Substitutions in a nanobody against a Pseudomonas transcriptional regulator

The target is a helix-turn-helix transcriptional regulator from Pseudomonas: MDMIGQMGYGAEDEEEVRSIVLSVQERIRLGRITLGDAVRLLRNDVLKMNQDDFAKQCKISRRTLSQFELGCGNPTMHTVNSVLEQFGLTLCIGRRGDQHMRHNNDRATKID

The starting binder is a nanobody, numbered sequentially along its chain: EVQLVESGGGLVQAGGSLRLSCVASGITVSSASLAWYRQPPGNERDWVATILLENTSYADSVKGRFTVSRDNAKNTLYLQMNSLEPEDTATYYCWDQRRKIWGQGTLVTVSS

Predicted starting complex, target first:
Amino acid sequence: MDMIGQMGYGAEDEEEVRSIVLSVQERIRLGRITLGDAVRLLRNDVLKMNQDDFAKQCKISRRTLSQFELGCGNPTMHTVNSVLEQFGLTLCIGRRGDQHMRHNNDRATKID
Amino acid sequence: EVQLVESGGGLVQAGGSLRLSCVASGITVSSASLAWYRQPPGNERDWVATILLENTSYADSVKGRFTVSRDNAKNTLYLQMNSLEPEDTATYYCWDQRRKIWGQGTLVTVSS
Repeated sequence: MDMIGQMGYGAEDEEEVRSIVLSVQERIRLGRITLGDAVRLLRNDVLKMNQDDFAKQCKISRRTLSQFELGCGNPTMHTVNSVLEQFGLTLCIGRRGDQHMRHNNDRATKID
Repeated sequence: EVQLVESGGGLVQAGGSLRLSCVASGITVSSASLAWYRQPPGNERDWVATILLENTSYADSVKGRFTVSRDNAKNTLYLQMNSLEPEDTATYYCWDQRRKIWGQGTLVTVSS
């Protein structure tokens, strides 16, 4: 029996969406994907939106969104926050040594 | 079948308040990823607010004035609109983000 057809779509959606968001958050925390990758995954898997529609919702250009997702460009903090808040996410401060940087061999700088 | 029905629109003076309702069937509002959009006369639909998991997010133009909430018992999504301005005049739509289903819309007119 299809759980979605049994209960309506909301309950199954919540579990799936929460799983996706938590997985993306963890992968970011561990340094396994970039912030741009995270947004691309969330846009595709949570919202199921193409770049044009999502950029319109965030009130930014498609080019700005594309550059952000690719990890290039120079988005403002406002732009970054506008994109992340669509998923209930925000930026926070982490310690440099808390990430395992598979793409970055720099050691965390010890700063007091 | 998933259906969204908005109501509560009308004529209101600037500075006034209005609460819109979106009654859903075929989905569970408490768990769904839902949004409010508005279409000002002669313009494209603009994103207003999203509720996703436990989080709500708002367009800059409505932050602090509009609030999204759910009533699980009535399977209804609300948009409380305070301190209304003439530029808030639009047809307001409820949107199921993942199923891509629009309601029929409810017209809000804010007079000066």

Every structure and outcome here reflects a computer model's view of the interface, with nothing measured in a laboratory.

Problem: In the binder's CDR1, Ser31 rests on target Gly10 and hydrogen-bonds to Glu14, while Ala32 grazes Gly10. Could you tell me whether p.Ser31Phe with p.Ala32Gln improves predicted affinity?

Solution: No, predicted affinity drops sharply, and no reliable pose emerges. Two larger side chains may not fit so near the target's helix. The starting design remains the running best.

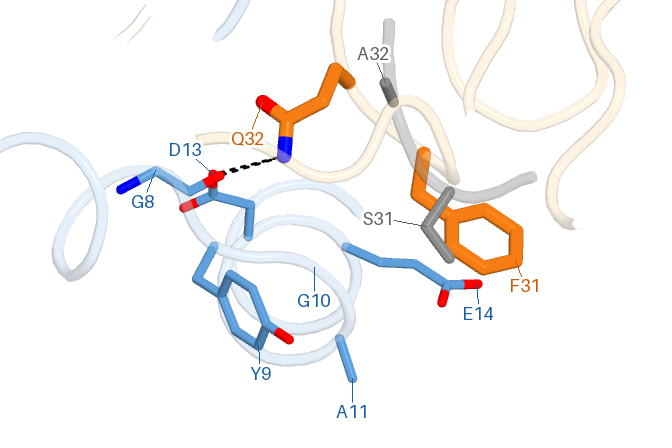
The p.Ser31Phe and p.Ala32Gln sites near target Gly10 and Glu14, with old side chains gray, new ones orange and target residues blue. These views use one predicted model apiece and draw its polar contacts as dashes; the description keeps to bonds found in a majority of the models.

Problem: In CDR2, Leu53 lies against target Glu14, Val17 and Arg18, and Asn55 against Gly88. Would p.Leu53Tyr with p.Asn55Leu be a gain or a loss for predicted binding?

Solution: A large loss, with the binder's placement uncertain. Tyrosine may fit leucine's spot poorly, or position 55 may miss its amide.

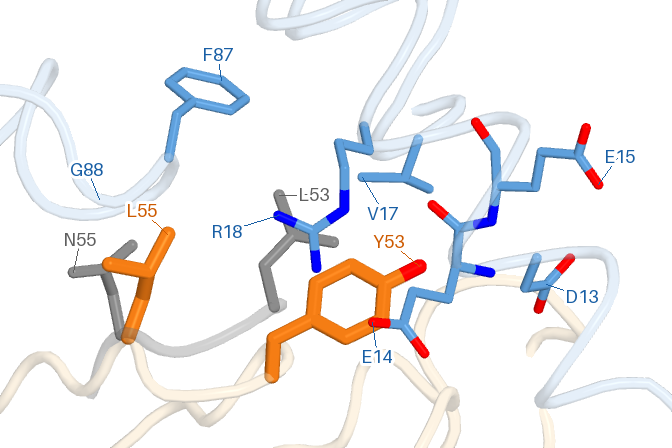
The p.Leu53Tyr and p.Asn55Leu variant overlaid on the earlier pose, near target Val17, Arg18 and Gly88.

Problem: CDR2's Leu52 meets target Val17, Val46 and Phe87, and Asn55 meets Gly88. Relative to the running best, would p.Leu52Gly with p.Asn55Ser be expected to raise or lower binding?

Solution: Lower it greatly, most likely. The model finds no convincing arrangement, perhaps because glycine leaves a hydrophobic patch uncovered.

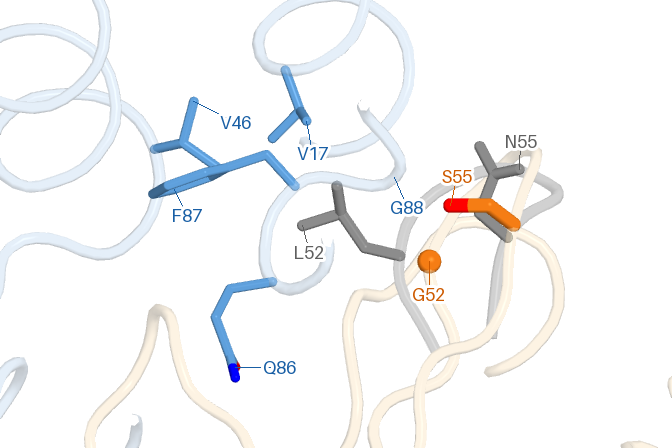
The p.Leu52Gly and p.Asn55Ser variant overlaid on the earlier pose, near target Val17, Phe87 and Gly88.

Problem: CDR2's Glu54 forms a salt bridge with target Arg18 near the like-charged Glu14. CDR3's Lys100 touches target Lys48 and hydrogen-bonds to its backbone. Does p.Glu54Asp with p.Lys100Glu improve predicted affinity?

Solution: No, it falls steeply. Glu100 pairs with target Lys48, but Asp54, perhaps too short, holds no steady contact. The pose shifts, adding packing by binder Trp47 but breaking polar links to target Glu14, Lys56 and Gln57.

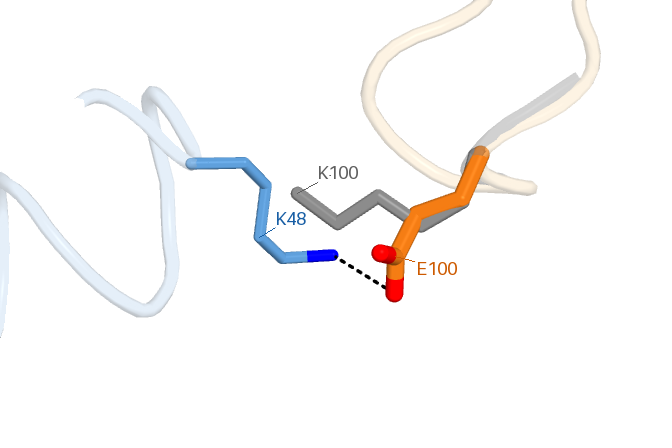
The p.Lys100Glu site beside target Lys48, with the old binder overlaid on the new pose.

Problem: Binder Ser31 contacts target Gly10 and Glu14, and Leu52 covers Val17, Val46 and Phe87. Would p.Ser31Gly with p.Leu52Gly be a predicted gain or loss?

Solution: A large loss, without a dependable pose. Both variants containing Gly52 fare badly, which suggests that leucine's packing matters.

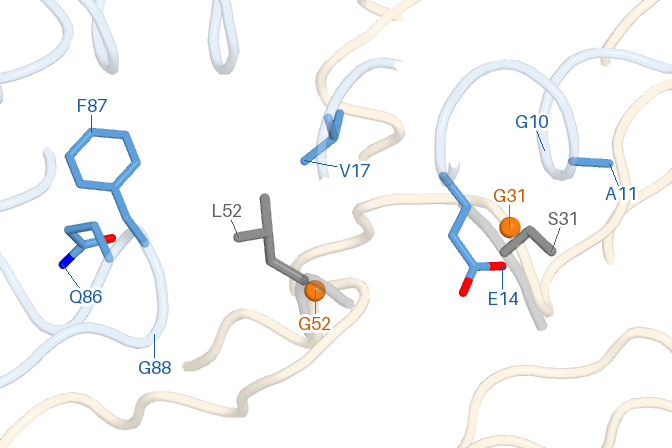
The p.Ser31Gly and p.Leu52Gly variant overlaid on the earlier pose, near target Glu14, Val17 and Phe87.

Problem: CDR1's Gly26 brushes target Tyr9, and CDR2's Thr50 brushes Gln57 and Gln86. Should we expect p.Gly26Ser with p.Thr50Lys to raise or lower binding?

Solution: Lower it greatly, most likely, and the pose is unresolved. Such light contacts explain little, though a long, charged lysine may be hard to accommodate.

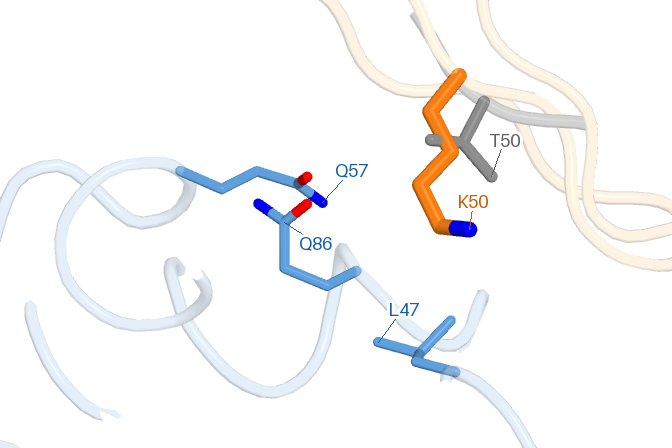
The p.Thr50Lys site near target Leu47, Gln57 and Gln86.

Problem: Binder Leu53 sits on target Glu14, Val17 and Arg18. CDR3's Arg99 packs against target Tyr9, hydrogen-bonds to its backbone and pairs with Asp13. Can you tell whether p.Leu53Met with p.Arg99Ile improves predicted affinity?

Solution: No, it drops sharply, leaving no trustworthy pose. Isoleucine cannot form the salt bridge, though methionine may share the blame.

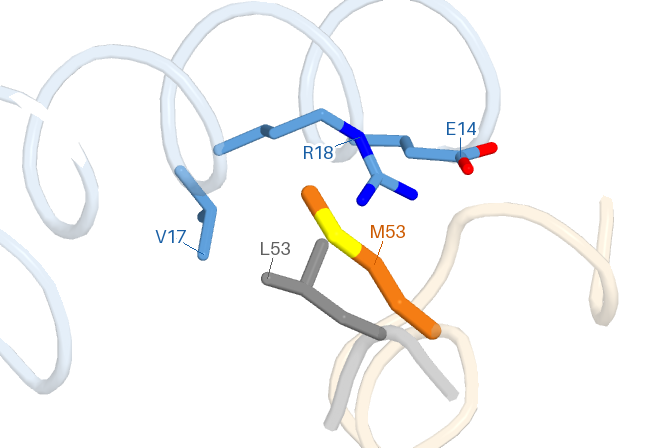
The p.Leu53Met site overlaid on the earlier pose, near target Glu14, Val17 and Arg18.

Problem: Binder Asn55 touches target Gly88. CDR3's Arg98 forms salt bridges with target Asp13 and Glu16, lies on Val17 and hydrogen-bonds to the backbones of Asp45 and Val46. Would p.Asn55Asp with p.Arg98Trp be a gain or a loss in the model?

Solution: A large loss, with no clear docking. Tryptophan lacks arginine's charge and most of its hydrogen-bond donors, which this acidic site probably needs.

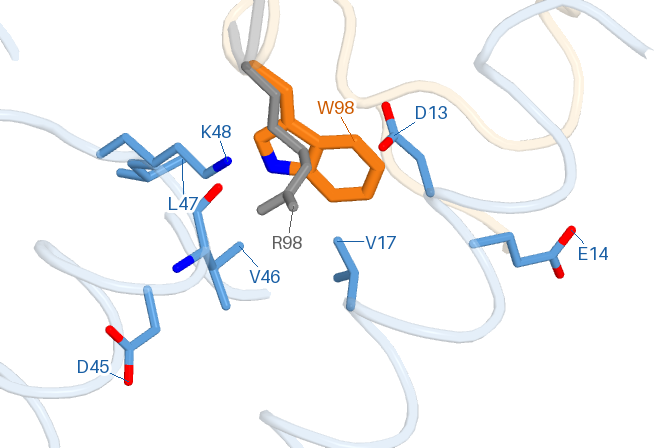
The p.Arg98Trp site overlaid on the earlier pose, near target Asp13, Asp45 and Val46.

Problem: Binder Leu53 covers target Glu14, Val17 and Arg18, while Arg98 reaches Asp13 and Glu16. Would p.Leu53Gln with p.Arg98Asn be expected to raise or lower binding?

Solution: Lower it greatly, most likely. No pose is convincing, plausibly because neutral amides replace both a hydrophobic contact and a positive charge.

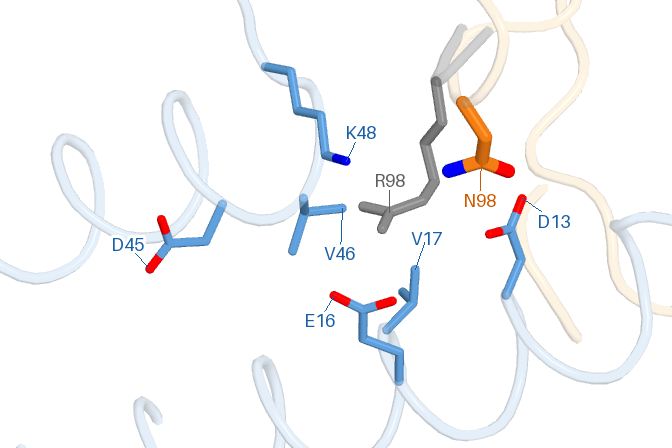
The p.Arg98Asn site overlaid on the earlier pose, near target Asp13 and Glu16.

Problem: Binder Ser31 hydrogen-bonds to target Glu14, and CDR3's Gln97 leans on Leu47. Does p.Ser31Lys with p.Gln97Trp improve predicted affinity?

Solution: No, it falls steeply, and the placement is uncertain. Lysine could in principle pair with Glu14, but either new side chain may be too bulky.

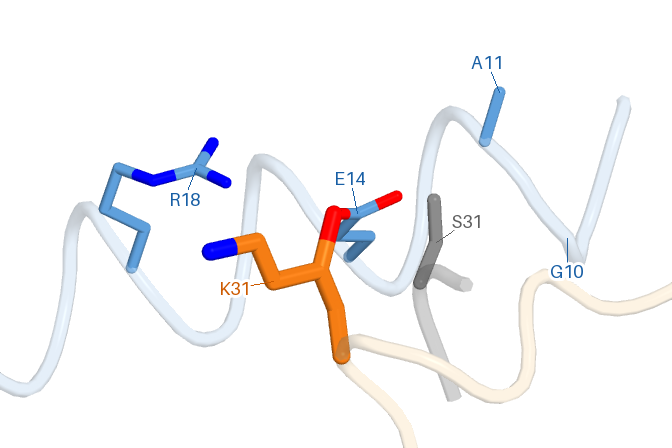
The p.Ser31Lys site near target Gly10 and Glu14.

Problem: Binder Ala32 grazes target Gly10, and Asn55 rests on Gly88. Would p.Ala32Leu with p.Asn55Glu be a predicted gain or loss?

Solution: A large loss, again without a reliable pose. Position 32 may have little room, or a negative charge may not suit position 55.

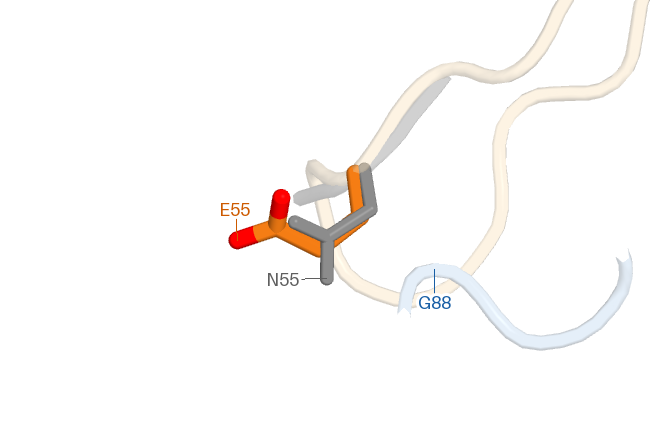
The p.Asn55Glu site beside target Gly88.

Problem: CDR1's Thr28 brushes target Met7 and Gly10, and Ser31 contacts Gly10 and Glu14. Would p.Thr28Ser with p.Ser31Gly be expected to raise or lower binding?

Solution: Raise it, most likely, and this variant becomes the running best. Both new residues touch the target only lightly. Binder Trp47 and Gln97 gain hydrogen bonds to target Lys59 and Gln57 respectively, while Arg99 loses its bond to Tyr9. Smaller residues may let the binder settle better, and Ser31's hydrogen bond appears dispensable.

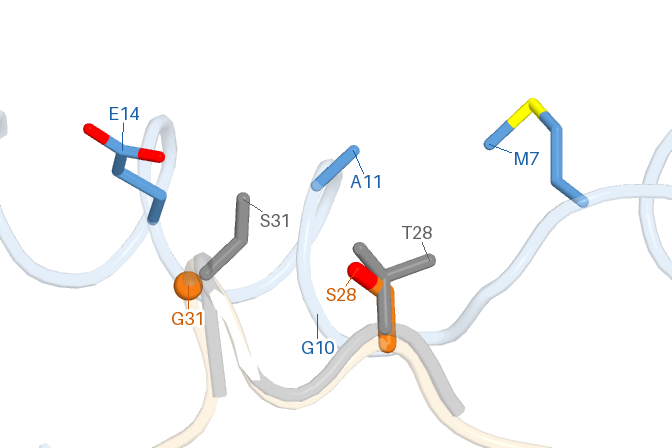
The p.Ser31Gly and p.Thr28Ser sites near target Met7, Gly10 and Glu14.

Problem: CDR1's Ser33 just reaches target Val17, and CDR2's Ser57 touches Glu85 and hydrogen-bonds to its backbone. Could you tell me whether p.Ser33Ile with p.Ser57Thr improves predicted affinity?

Solution: Yes, predicted affinity improves, and both substitutions join the running best. Ile33 packs against target Val46 and Leu47, and Thr57 against Gln86. Binder Asn55 and Gln97 now bond to the backbones of target Glu85 and Leu47 respectively, although framework links to Gln57 and Lys59 are lost. Added hydrophobic packing plausibly helps, but neither substitution is tested alone.

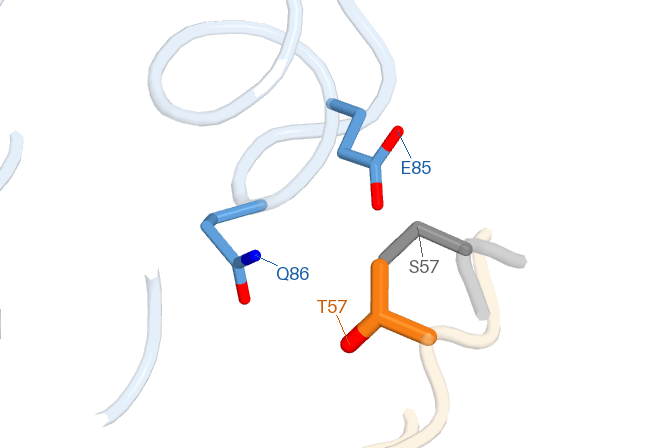
The p.Ser57Thr site beside target Glu85 and Gln86.

Problem: Binder Arg98 pairs with target Asp13 and Glu16 and bonds to the Asp45 and Val46 backbones, while Lys100 holds Lys48. Would p.Arg98Tyr with p.Lys100His be a predicted gain or loss?

Solution: A large loss. Tyr98 packs into the site and hydrogen-bonds to target Glu16, and His100 keeps the backbone bond to Lys48. Arginine's salt bridges and backbone bonds vanish, however, which is the likely cost.

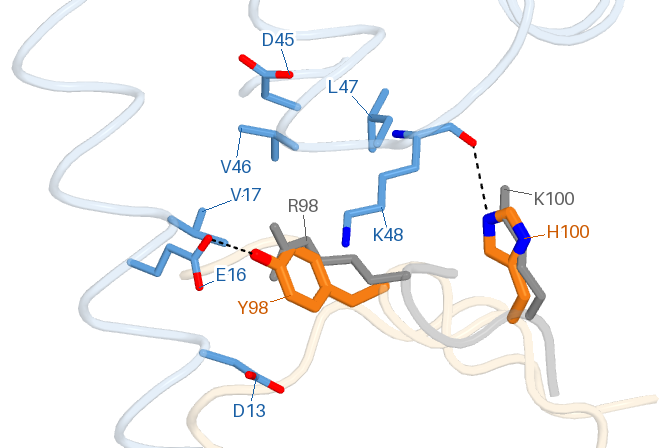
The p.Arg98Tyr and p.Lys100His sites near target Asp13, Glu16 and Lys48.

Problem: Binder Ile33 covers target Val46 and Leu47, and Thr57 touches Gln86. Would p.Ile33Phe with p.Thr57Asn be expected to raise or lower binding?

Solution: Lower it greatly, most likely. Phe33 keeps only target Leu47, while Asn57 retains Gln86 and adds a backbone bond to Glu85. Binder Ile27 and Gln97 lose their packing on target Tyr9 and Leu47 respectively. The ring may displace its neighbors, though with other contacts gained, the size of the drop is unexplained.

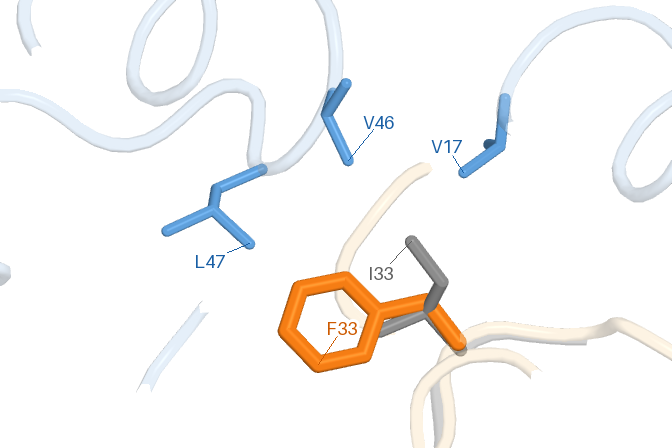
The p.Ile33Phe site near target Val17, Val46 and Leu47.

Problem: Binder Ser28 skims target Tyr9 and Gly10, and Arg99 pairs with Asp13. Does p.Ser28Thr with p.Arg99Ser improve predicted affinity?

Solution: No, it drops. The restored Thr28 packs against target Gly10, but Ser99 merely brushes Tyr9. The missing salt bridge probably contributes.

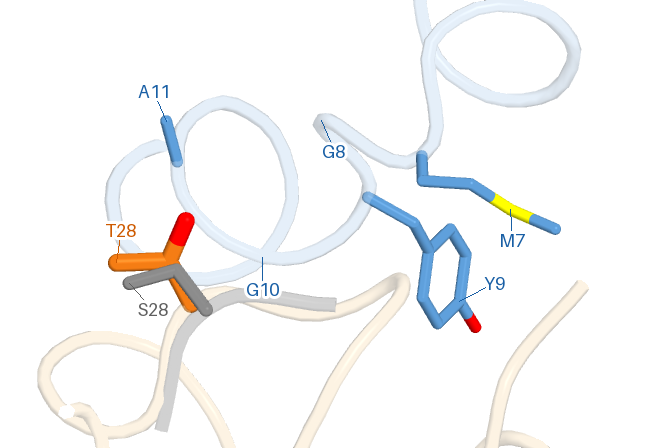
The p.Ser28Thr site near target Tyr9 and Gly10.

Problem: Binder Gln97 touches target Leu47 and bonds to its backbone, while Arg98 engages Asp13, Glu16, Asp45 and Val46. Would p.Gln97Val with p.Arg98Ile be a gain or a loss in the model?

Solution: A large loss. Val97 still touches target Leu47, and Ile98 meets Asp13 and Lys48, but the polar bonds at both positions disappear. Packing alone seems a poor replacement.

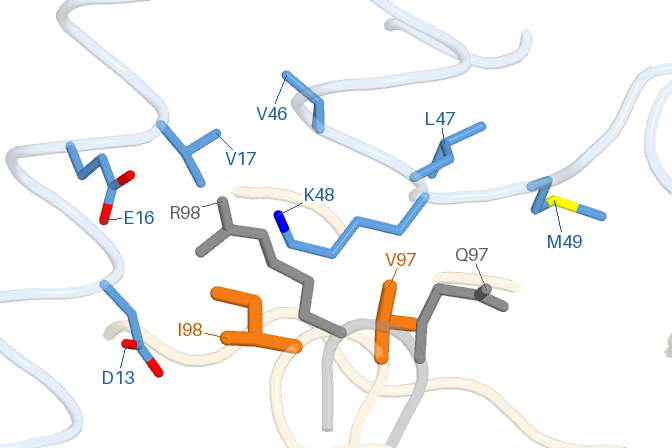
The p.Arg98Ile and p.Gln97Val sites near target Asp13, Glu16 and Leu47.

Problem: Binder Leu53 lies on target Glu14, Val17 and Arg18, while Asn55 touches Gly88 and bonds to Glu85's backbone. Would p.Leu53Trp with p.Asn55Val be expected to raise or lower binding?

Solution: Lower it, most likely. Trp53 trades target Glu14 for Val21, and Val55 keeps Gly88 without the hydrogen bond. Binder Glu54 also loses its salt bridge to target Arg18, perhaps disturbed by the large ring.

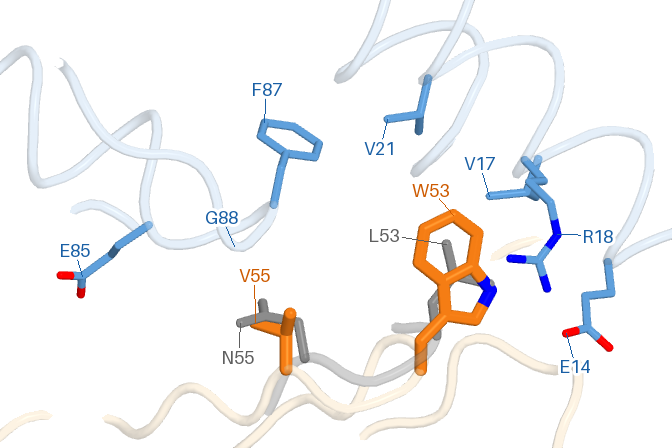
The p.Leu53Trp and p.Asn55Val sites near target Arg18, Val21 and Gly88.

Problem: CDR1's Ser30 grazes target Glu14, which Leu53 covers along with Val17 and Arg18. Can you tell whether p.Ser30Asp with p.Leu53Asn improves predicted affinity?

Solution: No, it falls steeply, and no credible pose remains. Aspartate may repel Glu14, and asparagine probably covers Val17 poorly.

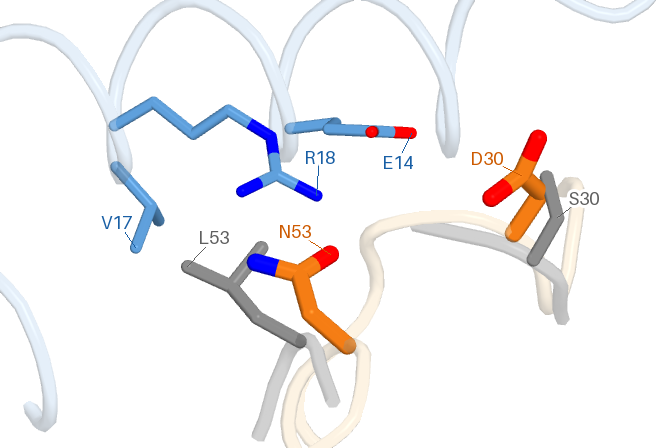
The p.Leu53Asn and p.Ser30Asp variant overlaid on the earlier pose, near target Glu14, Val17 and Arg18.

The best design overall carries p.Thr28Ser, p.Ser31Gly, p.Ser33Ile and p.Ser57Thr, has a confidently modelled interface and is predicted to bind far better than the start: EVQLVESGGGLVQAGGSLRLSCVASGISVSGAILAWYRQPPGNERDWVATILLENTTYADSVKGRFTVSRDNAKNTLYLQMNSLEPEDTATYYCWDQRRKIWGQGTLVTVSS

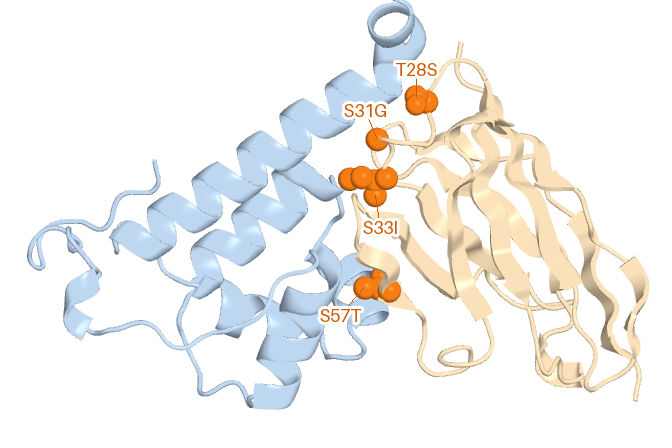
The final complex, with the target pale blue, the binder pale orange and the side chains that differ from the start as orange spheres.

Because every substitution comes paired with another, lessons about single positions are inferences. The predictions favor a positively charged CDR3, with Arg98 facing target Asp13, Glu16 and the Asp45 and Val46 backbones, and Arg99 also pairing with Asp13. Binder Gln97 and Lys100 add hydrogen bonds to the backbones of target Leu47 and Lys48.

They also favor aliphatic side chains on the hydrophobic surface: binder Ile33 on target Val46 and Leu47, Leu52 on Phe87, and Leu53 on Val17 and its helical neighbors. Around these, binder Glu54 reaches target Arg18, Asn55 bonds to Glu85's backbone and Thr57 rests on Gln86, while small residues suit positions 28, 31 and 32 near target Gly10. The changes to avoid, as modelled, are bulk at binder positions 31 and 32, aromatic rings at 33 and 53, polar residues at 53, glycine at 52 and the loss of either CDR3 arginine.